# Fitting an antibody to a charged strand surface on a FluMu prophage domain

The site on this target, a Mu-like prophage FluMu N-terminal domain-containing protein from Pseudovibrio, posed a problem of mixed chemistry. Its strands and loops put arginines and glutamates among leucine, methionine and aromatic side chains, so a binder had to cover nonpolar surface while accommodating charges of both signs.

Target sequence: MEKKRYRVLRAGFLHGTYRSEGEEVELFEKQAKVDLPPLGSRLTEMSVKTTKPAAAKSKASSQKAS

Starting antibody Fv: VH: QVQLVQSGAEVKKPGASVKVSCKASGYNFLYYFIHWVRQAPGQGLEWMGRIYPKLGLIKYAPRLQDRVTMTRDTSTSTVYMELSSLRSEDTAVYYCARGDATKSFYWGQGTTVTVSS VL: DVVMTQSPLSLPVTLGQPASISCKSSQSHVHPIIVLALNWFQQRPGQSPRRLIYELSNLASGVPDRFSGSGSGTDFTLKISRVEAEDVGVYYCMQNIQGPYTFGQGTRLEIK

In silico complex, binder last:
Amino acid sequence: MEKKRYRVLRAGFLHGTYRSEGEEVELFEKQAKVDLPPLGSRLTEMSVKTTKPAAAKSKASSQKAS
Amino acid sequence: QVQLVQSGAEVKKPGASVKVSCKASGYNFLYYFIHWVRQAPGQGLEWMGRIYPKLGLIKYAPRLQDRVTMTRDTSTSTVYMELSSLRSEDTAVYYCARGDATKSFYWGQGTTVTVSS
Amino acid sequence: DVVMTQSPLSLPVTLGQPASISCKSSQSHVHPIIVLALNWFQQRPGQSPRRLIYELSNLASGVPDRFSGSGSGTDFTLKISRVEAEDVGVYYCMQNIQGPYTFGQGTRLEIK
């Protein structure tokens, strides 16, 4: 289980740490779940942290990016 | 490299509207807030609002919320700010800016809007 | 709205001397960590602003370490340990904890 990157959409406490709006945080998926749809709305998932090869396309698509 | 390129200067009369564009490049447009900040001549900075392009989530400054509209076009990586019912006190340089966790705050070059009778 | 009040509004400084700019918030924050979302921006003549300090005391990328930020409660300070010619410009504090985000009115730093 790897940590994923999330953008903070609304300031507030997240697992005991205050996070500013626009902050990028790394969390395990289980830690983030309650703040992601449908349970919450404070976080949104970002693209994975892995370095992209020069020829590779971005994998930064969301489930709602249609 | 991160770049925000804004549309050109505009001269407007009181009561008109202005729409400023901000085209982003060099990063994933969807995942970063874009803010709008203006600066009247010889004055300080005023935050106007921000948009999260992926979700279209917008927050406006309360002083301006009745007159400002922010939109985005994800296909062109562009955000727009429209200010209606212009007054002379709306004369300012209008900036778009990207905030993020990279600890930099990238600014567009500014768009001068002059409102005169 | 949170009002951010800077002093002084004009700051003439001799090259090589220290400078200090104060920023005060109109509201005390409910939790001490909230004050850590205090930012400082520099705007050189004719340029867009740039961030100097984020989260109270952290230097943004490419900012020299002669700049430092500190503060607690409602009182915040930007310090320049030795002013250089390129430091001429206007300095703004900004809070981004509570909407709307608000800037101080600016401090114009000049070389005397």

Every structure and ranking here came from computation, and none from a bench measurement. HC and LC mark the antibody's heavy and light chains, and numbering is sequential along each chain. Each mutant was compared with the template, meaning the best design up to that point.

In the starting model, CDR-H1 and CDR-H2 lay against target Arg7, Leu9 and the stretch from Thr44 to Met46. HC Arg50 and LC Tyr101 made polar contacts with target Glu21, while CDR-L1 rested on target Phe13 and Tyr18.

## The heavy-chain aromatics and the CDR-L1 edge

The triple mutant HC Phe33→Ser, HC Lys54→Ser and HC Asp100→Gln ranked worse. HC Phe33 had covered target Leu9, Glu21 and Gly22, HC Lys54 had hydrogen-bonded to the backbone of target Glu45, and HC Asp100 had only grazed target Arg7 and Gly22. The mutant could not be placed reliably on the target. Losing the ring was a plausible cause, but the three effects could not be separated.

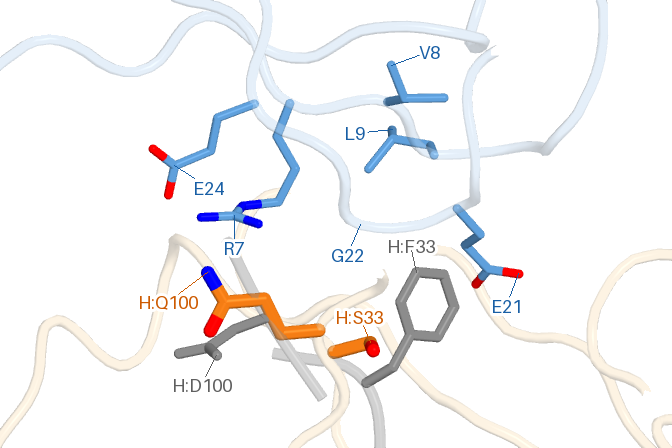
HC Phe33→Ser and HC Asp100→Gln near target Arg7, Leu9, Glu21 and Gly22, with old side chains gray, new ones orange and target residues blue. Only one of the repeated predictions is pictured each time, with dashes for its possible hydrogen bonds; the text counts only contacts that most of the models share.

LC Pro32→Glu ranked about the same and was not kept. The pose shifted, but neither proline nor glutamate held a steady contact with the target from this CDR-L1 position.

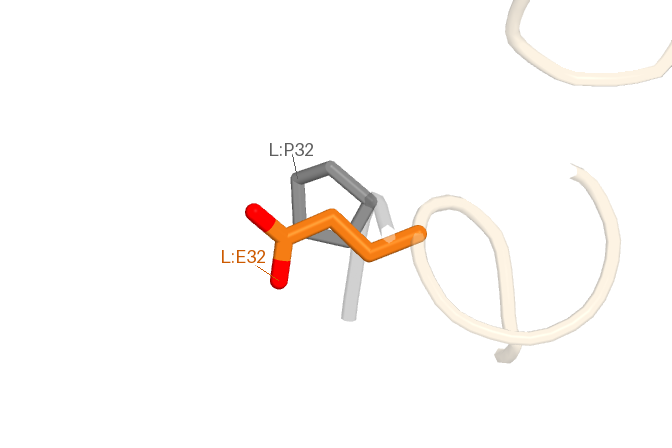
LC Pro32→Glu, with the old binder laid onto the new pose and no target residue near enough to draw.

With HC Tyr52→Val, the design ranked worse. This CDR-H2 tyrosine had lain across target Arg7, Leu9 and Thr44, and the valine mutant gave no trustworthy pose. A short, branched side chain probably could not span the surface that the ring had covered.

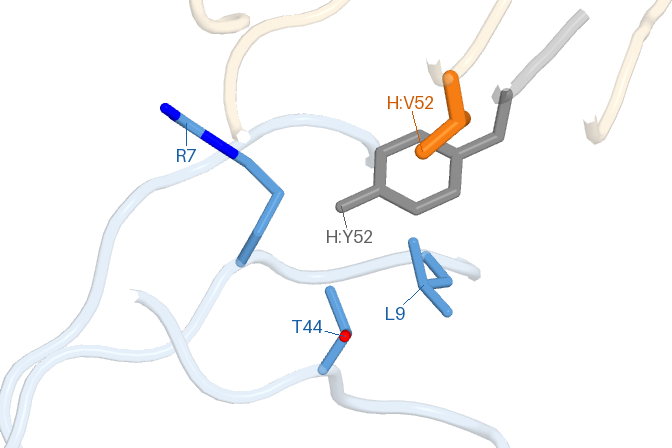
HC Tyr52→Val beside target Arg7, Leu9 and Thr44.

Combining HC Tyr31→Thr, HC Phe33→Leu and LC Ala37→Ile also ranked worse. HC Tyr31 had made a backbone hydrogen bond to target Arg7 and leaned on Met46, HC Phe33 had covered the patch around target Leu9, and LC Ala37 had just reached target Ser20. The new complex was too uncertain to interpret. Two rings disappeared while a small side chain grew, and any of these changes could have contributed.

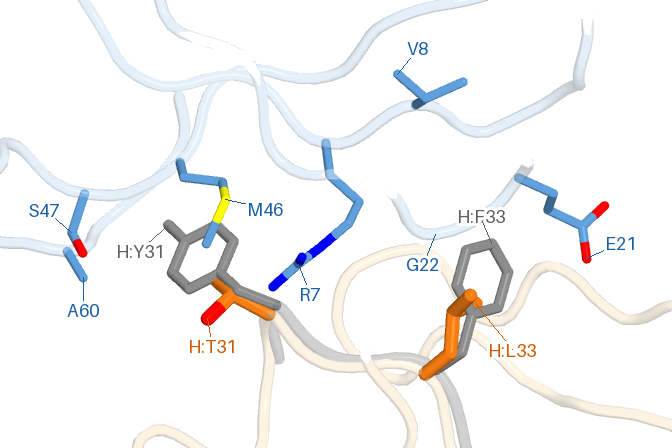
HC Tyr31→Thr and HC Phe33→Leu laid onto the earlier pose, with target residues including Arg7, Glu21, Gly22 and Met46.

LC Ile33→Leu left the ranking essentially unchanged, and the template kept isoleucine. Both isomers sat against target Tyr18, which suggested that this contact was indifferent to where the side chain branched.

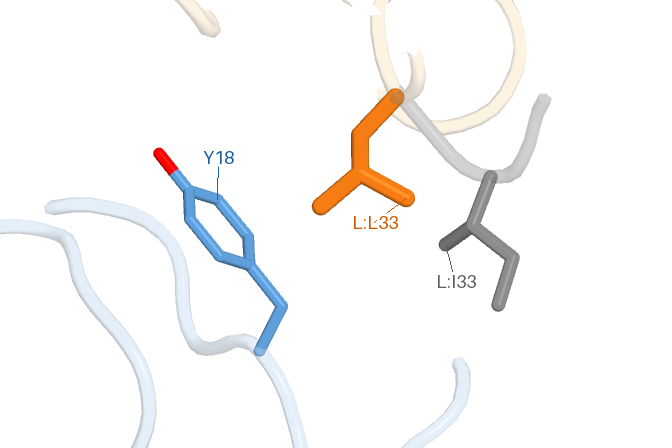
LC Ile33→Leu at target Tyr18, with the old binder laid onto the new pose.

A mutant carrying HC Asp100→Ser, LC His31→Asp and LC Ile34→Met came out about level and was not retained. HC Ser100 brushed target Arg7 and Gly22 as the aspartate had. In a shifted pose, LC position 31 lost its contact with target Phe13, and LC position 34 lost its contact with target Tyr18. Either those contacts were worth little or something else offset their loss.

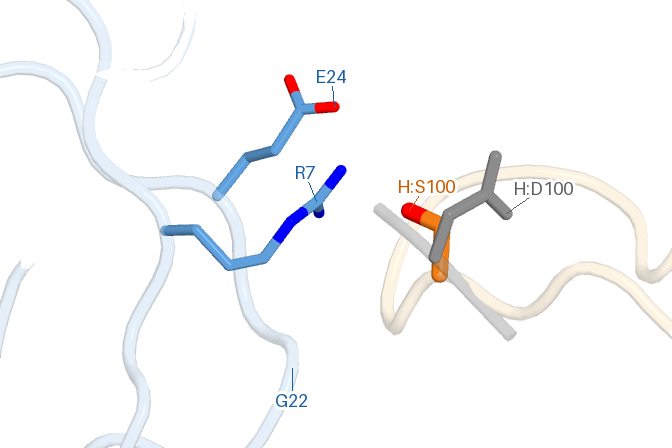
HC Asp100→Ser near target Arg7, Gly22 and Glu24.

## CDR-H1 and CDR-H2 along target Thr44 to Ser47

HC Tyr31→Lys ranked worse than the template, which was still the starting design. Tyrosine had rested on target Met46 while its backbone bonded to target Arg7, but lysine yielded no dependable pose. A positive charge near that arginine may have been unfavorable.

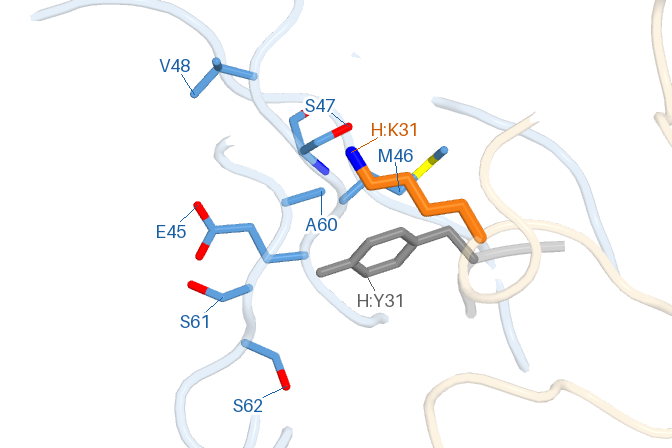
HC Tyr31→Lys laid onto the earlier pose, with target residues including Glu45, Met46 and Ser47.

HC Tyr31→Asp ranked better and became the template. Aspartate preserved the backbone bond to target Arg7 and the contact with Met46, so a ring was unnecessary here. It also settled against target Ser47, hydrogen-bonding to both its side chain and its backbone. Nearby, HC Asn28 gained a hydrogen bond to target Ser47, and HC Lys54 gained one to target Thr44. A short carboxylate is a good acceptor for hydroxyl and backbone NH groups, and this network likely explained the gain.

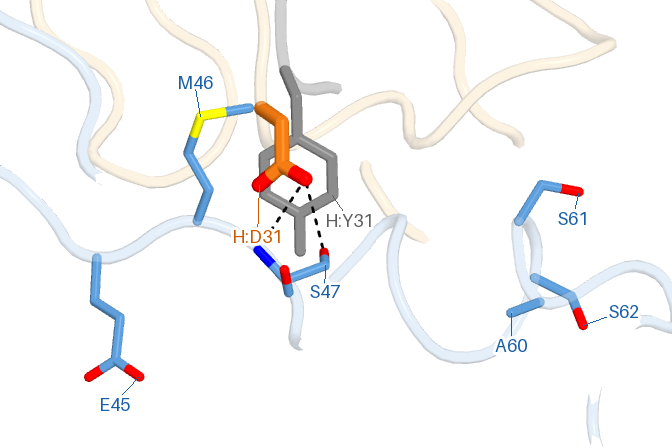
HC Tyr31→Asp with target residues including Glu45, Met46 and Ser47.

On that new template, HC Asp31→Thr ranked worse, so aspartate stayed. Threonine retained the contacts with target Arg7 and Met46, but the pose moved and those with Ser47 vanished. The bonds from HC Asn28 to target Ser47 and from HC Lys54 to target Thr44 went too. Being small and polar was apparently not enough to replace the carboxylate.

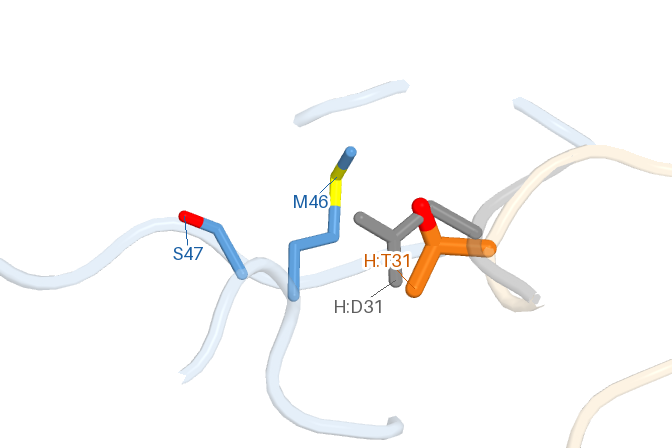
HC Asp31→Thr by target Met46 and Ser47, with the old binder laid onto the new pose.

The HC Tyr52→Phe mutant ranked better, and the substitution was carried forward. Phenylalanine touched the same target residues as tyrosine, namely Arg7, Leu9 and Thr44, so the contacts alone did not explain the improvement. One reading, consistent with the valine result, was that the ring did the useful work while the hydroxyl cost something to bury.

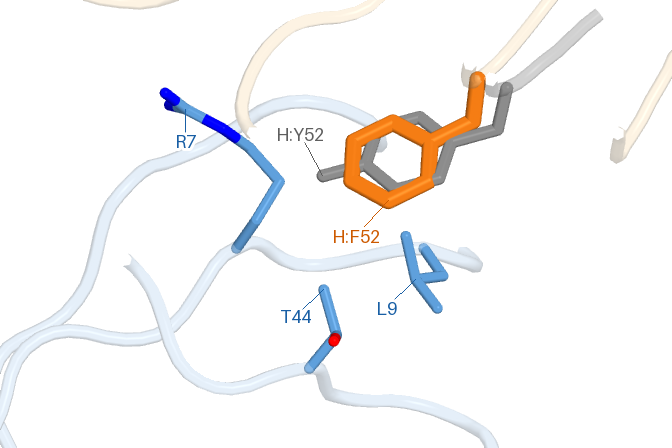
HC Tyr52→Phe beside target Arg7, Leu9 and Thr44.

## Around target Phe13, Tyr18 and Glu21

LC His31→Phe made no real difference to the ranking, and histidine remained. Although it had touched target Phe13 in the starting design, it had no stable contact in this template. The pose shifted with phenylalanine, but the more hydrophobic ring found no lasting partner either.

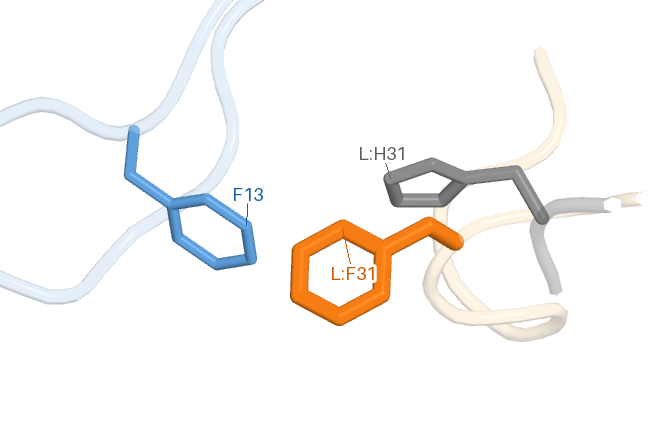
LC His31→Phe and target Phe13, with the old binder laid onto the new pose.

HC Lys59→Asn ranked far worse and was dropped. In the template, this CDR-H2 lysine formed a salt bridge with target Glu21, and without it the antibody could not be positioned with confidence. Asparagine is shorter and neutral, so it presumably lacked both the reach and the charge to pair with that glutamate.

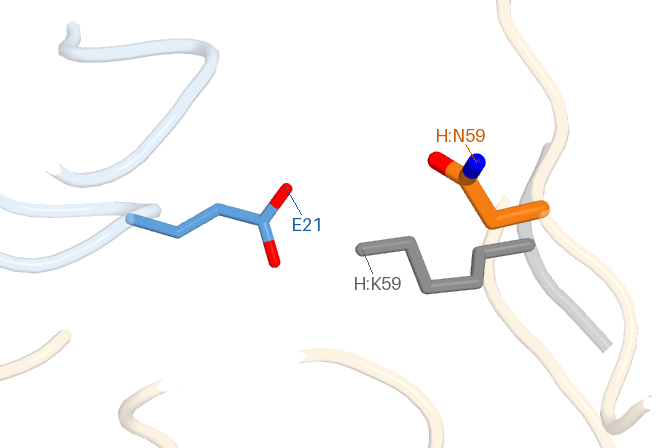
HC Lys59→Asn with target Glu21.

In CDR-L3, LC Pro100→Leu ranked better and joined the template. Neither residue made a consistent target contact, but the pose shifted, HC Asp100 gained a salt bridge with target Arg7, and LC Tyr101 came to lie against target Glu21. The benefit therefore looked indirect. Proline restricts the backbone, and replacing it may have let the loop or the two chains settle differently.

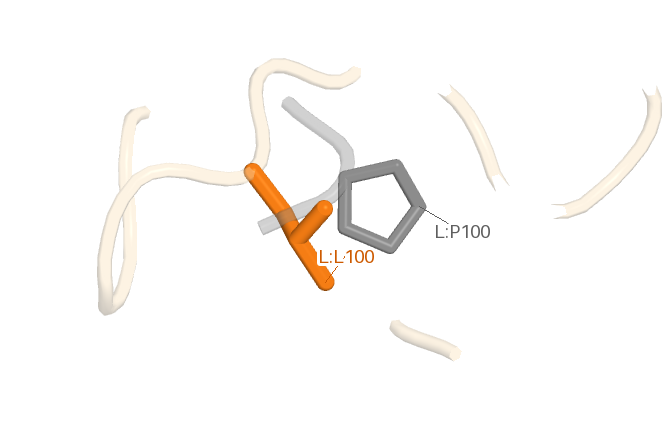
LC Pro100→Leu, with the old binder laid onto the new pose and no target residue within drawing range.

Together, LC Pro32→Glu, LC Leu36→Lys and LC Ala37→Thr ranked better, and all three were kept. The pose shifted, and two CDR-L1 positions that had lacked steady contacts now reached the target. LC Glu32 lay against target Tyr18 and hydrogen-bonded to its backbone. LC Lys36 also met that tyrosine and formed a salt bridge with target Glu23, although it came close to the like charge of target Arg19. LC position 37 traded a glancing contact with target Ser20 for one with Tyr18.

The added contacts plausibly outweighed the repulsion, but no single substitution could take the credit. LC Pro32→Glu alone had been neutral on the starting design, so any contribution from it seemed to depend on context.

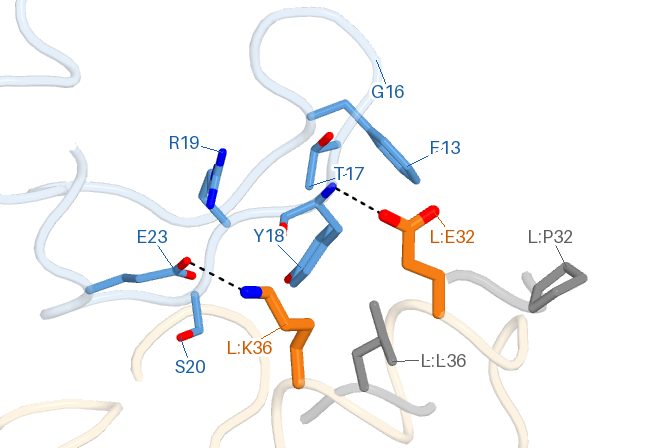
LC Leu36→Lys and LC Pro32→Glu with target residues including Tyr18, Arg19, Ser20 and Glu23.

## Target Arg7 and the CDR-H3 loop

HC Tyr32→Ile ranked worse, so tyrosine stayed. Its ring had rested against target Arg7, which isoleucine scarcely reached. A new backbone hydrogen bond between LC Lys36 and target Ser20 did not make up the difference. Aromatic faces pair well with arginine, and a branched aliphatic side chain was probably a poor replacement.

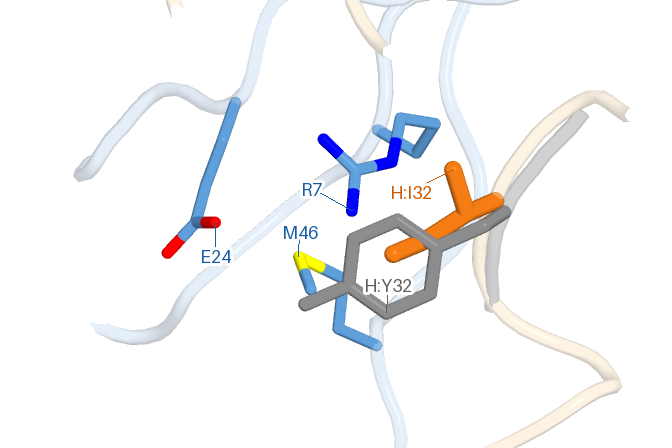
HC Tyr32→Ile near target Arg7, Glu24 and Met46.

HC Thr102→Lys ranked roughly even with the template and was not adopted. Neither side chain engaged the target steadily from this CDR-H3 position, so the added charge seemed to find no partner despite the site's glutamates.

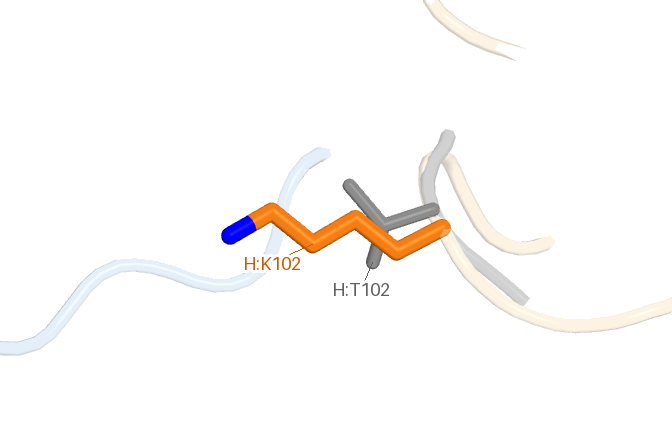
HC Thr102→Lys, with no target residue close enough to draw.

## The assembled interface

The best design carried HC Tyr31→Asp, HC Tyr52→Phe, LC Pro32→Glu, LC Leu36→Lys, LC Ala37→Thr and LC Pro100→Leu. It ranked far better than the start, and its interface was predicted with confidence.

Final sequence: VH: QVQLVQSGAEVKKPGASVKVSCKASGYNFLDYFIHWVRQAPGQGLEWMGRIFPKLGLIKYAPRLQDRVTMTRDTSTSTVYMELSSLRSEDTAVYYCARGDATKSFYWGQGTTVTVSS VL: DVVMTQSPLSLPVTLGQPASISCKSSQSHVHEIIVKTLNWFQQRPGQSPRRLIYELSNLASGVPDRFSGSGSGTDFTLKISRVEAEDVGVYYCMQNIQGLYTFGQGTRLEIK

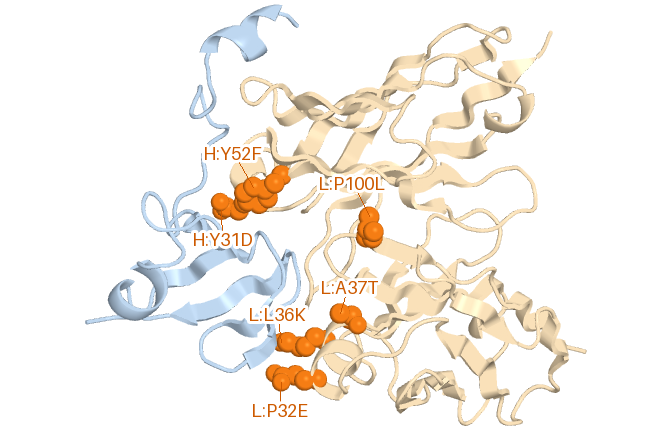
The whole final complex, with the target pale blue, the binder pale orange and side chains that differ from the start as orange spheres.

The predictions favored an aromatic core over target Arg7 and Leu9, made of HC Tyr32, Phe33 and Phe52. Single substitutions supported the rings at HC positions 32 and 52, whereas HC Phe33 was only changed in combination. Beside that core, HC position 31 did best with aspartate, whose carboxylate engaged target Ser47.

Around the core, the models favored complementary charges: HC Arg50 with target Glu21, HC Asp100 with target Arg7, HC Lys103 with target Glu24, and LC Lys36 with target Glu23. HC Lys59 also looked worth keeping, given the large penalty for asparagine, although its salt bridge was not among the final contacts. On the light chain, the preferred arrangement put LC Glu32, Ile33 and Lys36 against target Tyr18, with LC Tyr101 on target Glu21 and leucine rather than proline at LC position 100.

Single substitutions that stayed out of contact did little, except at that CDR-L3 proline. The changes to avoid, by these predictions, were swapping core rings for smaller aliphatic side chains, putting lysine or threonine at HC position 31, and removing the long positive side chain at HC position 59.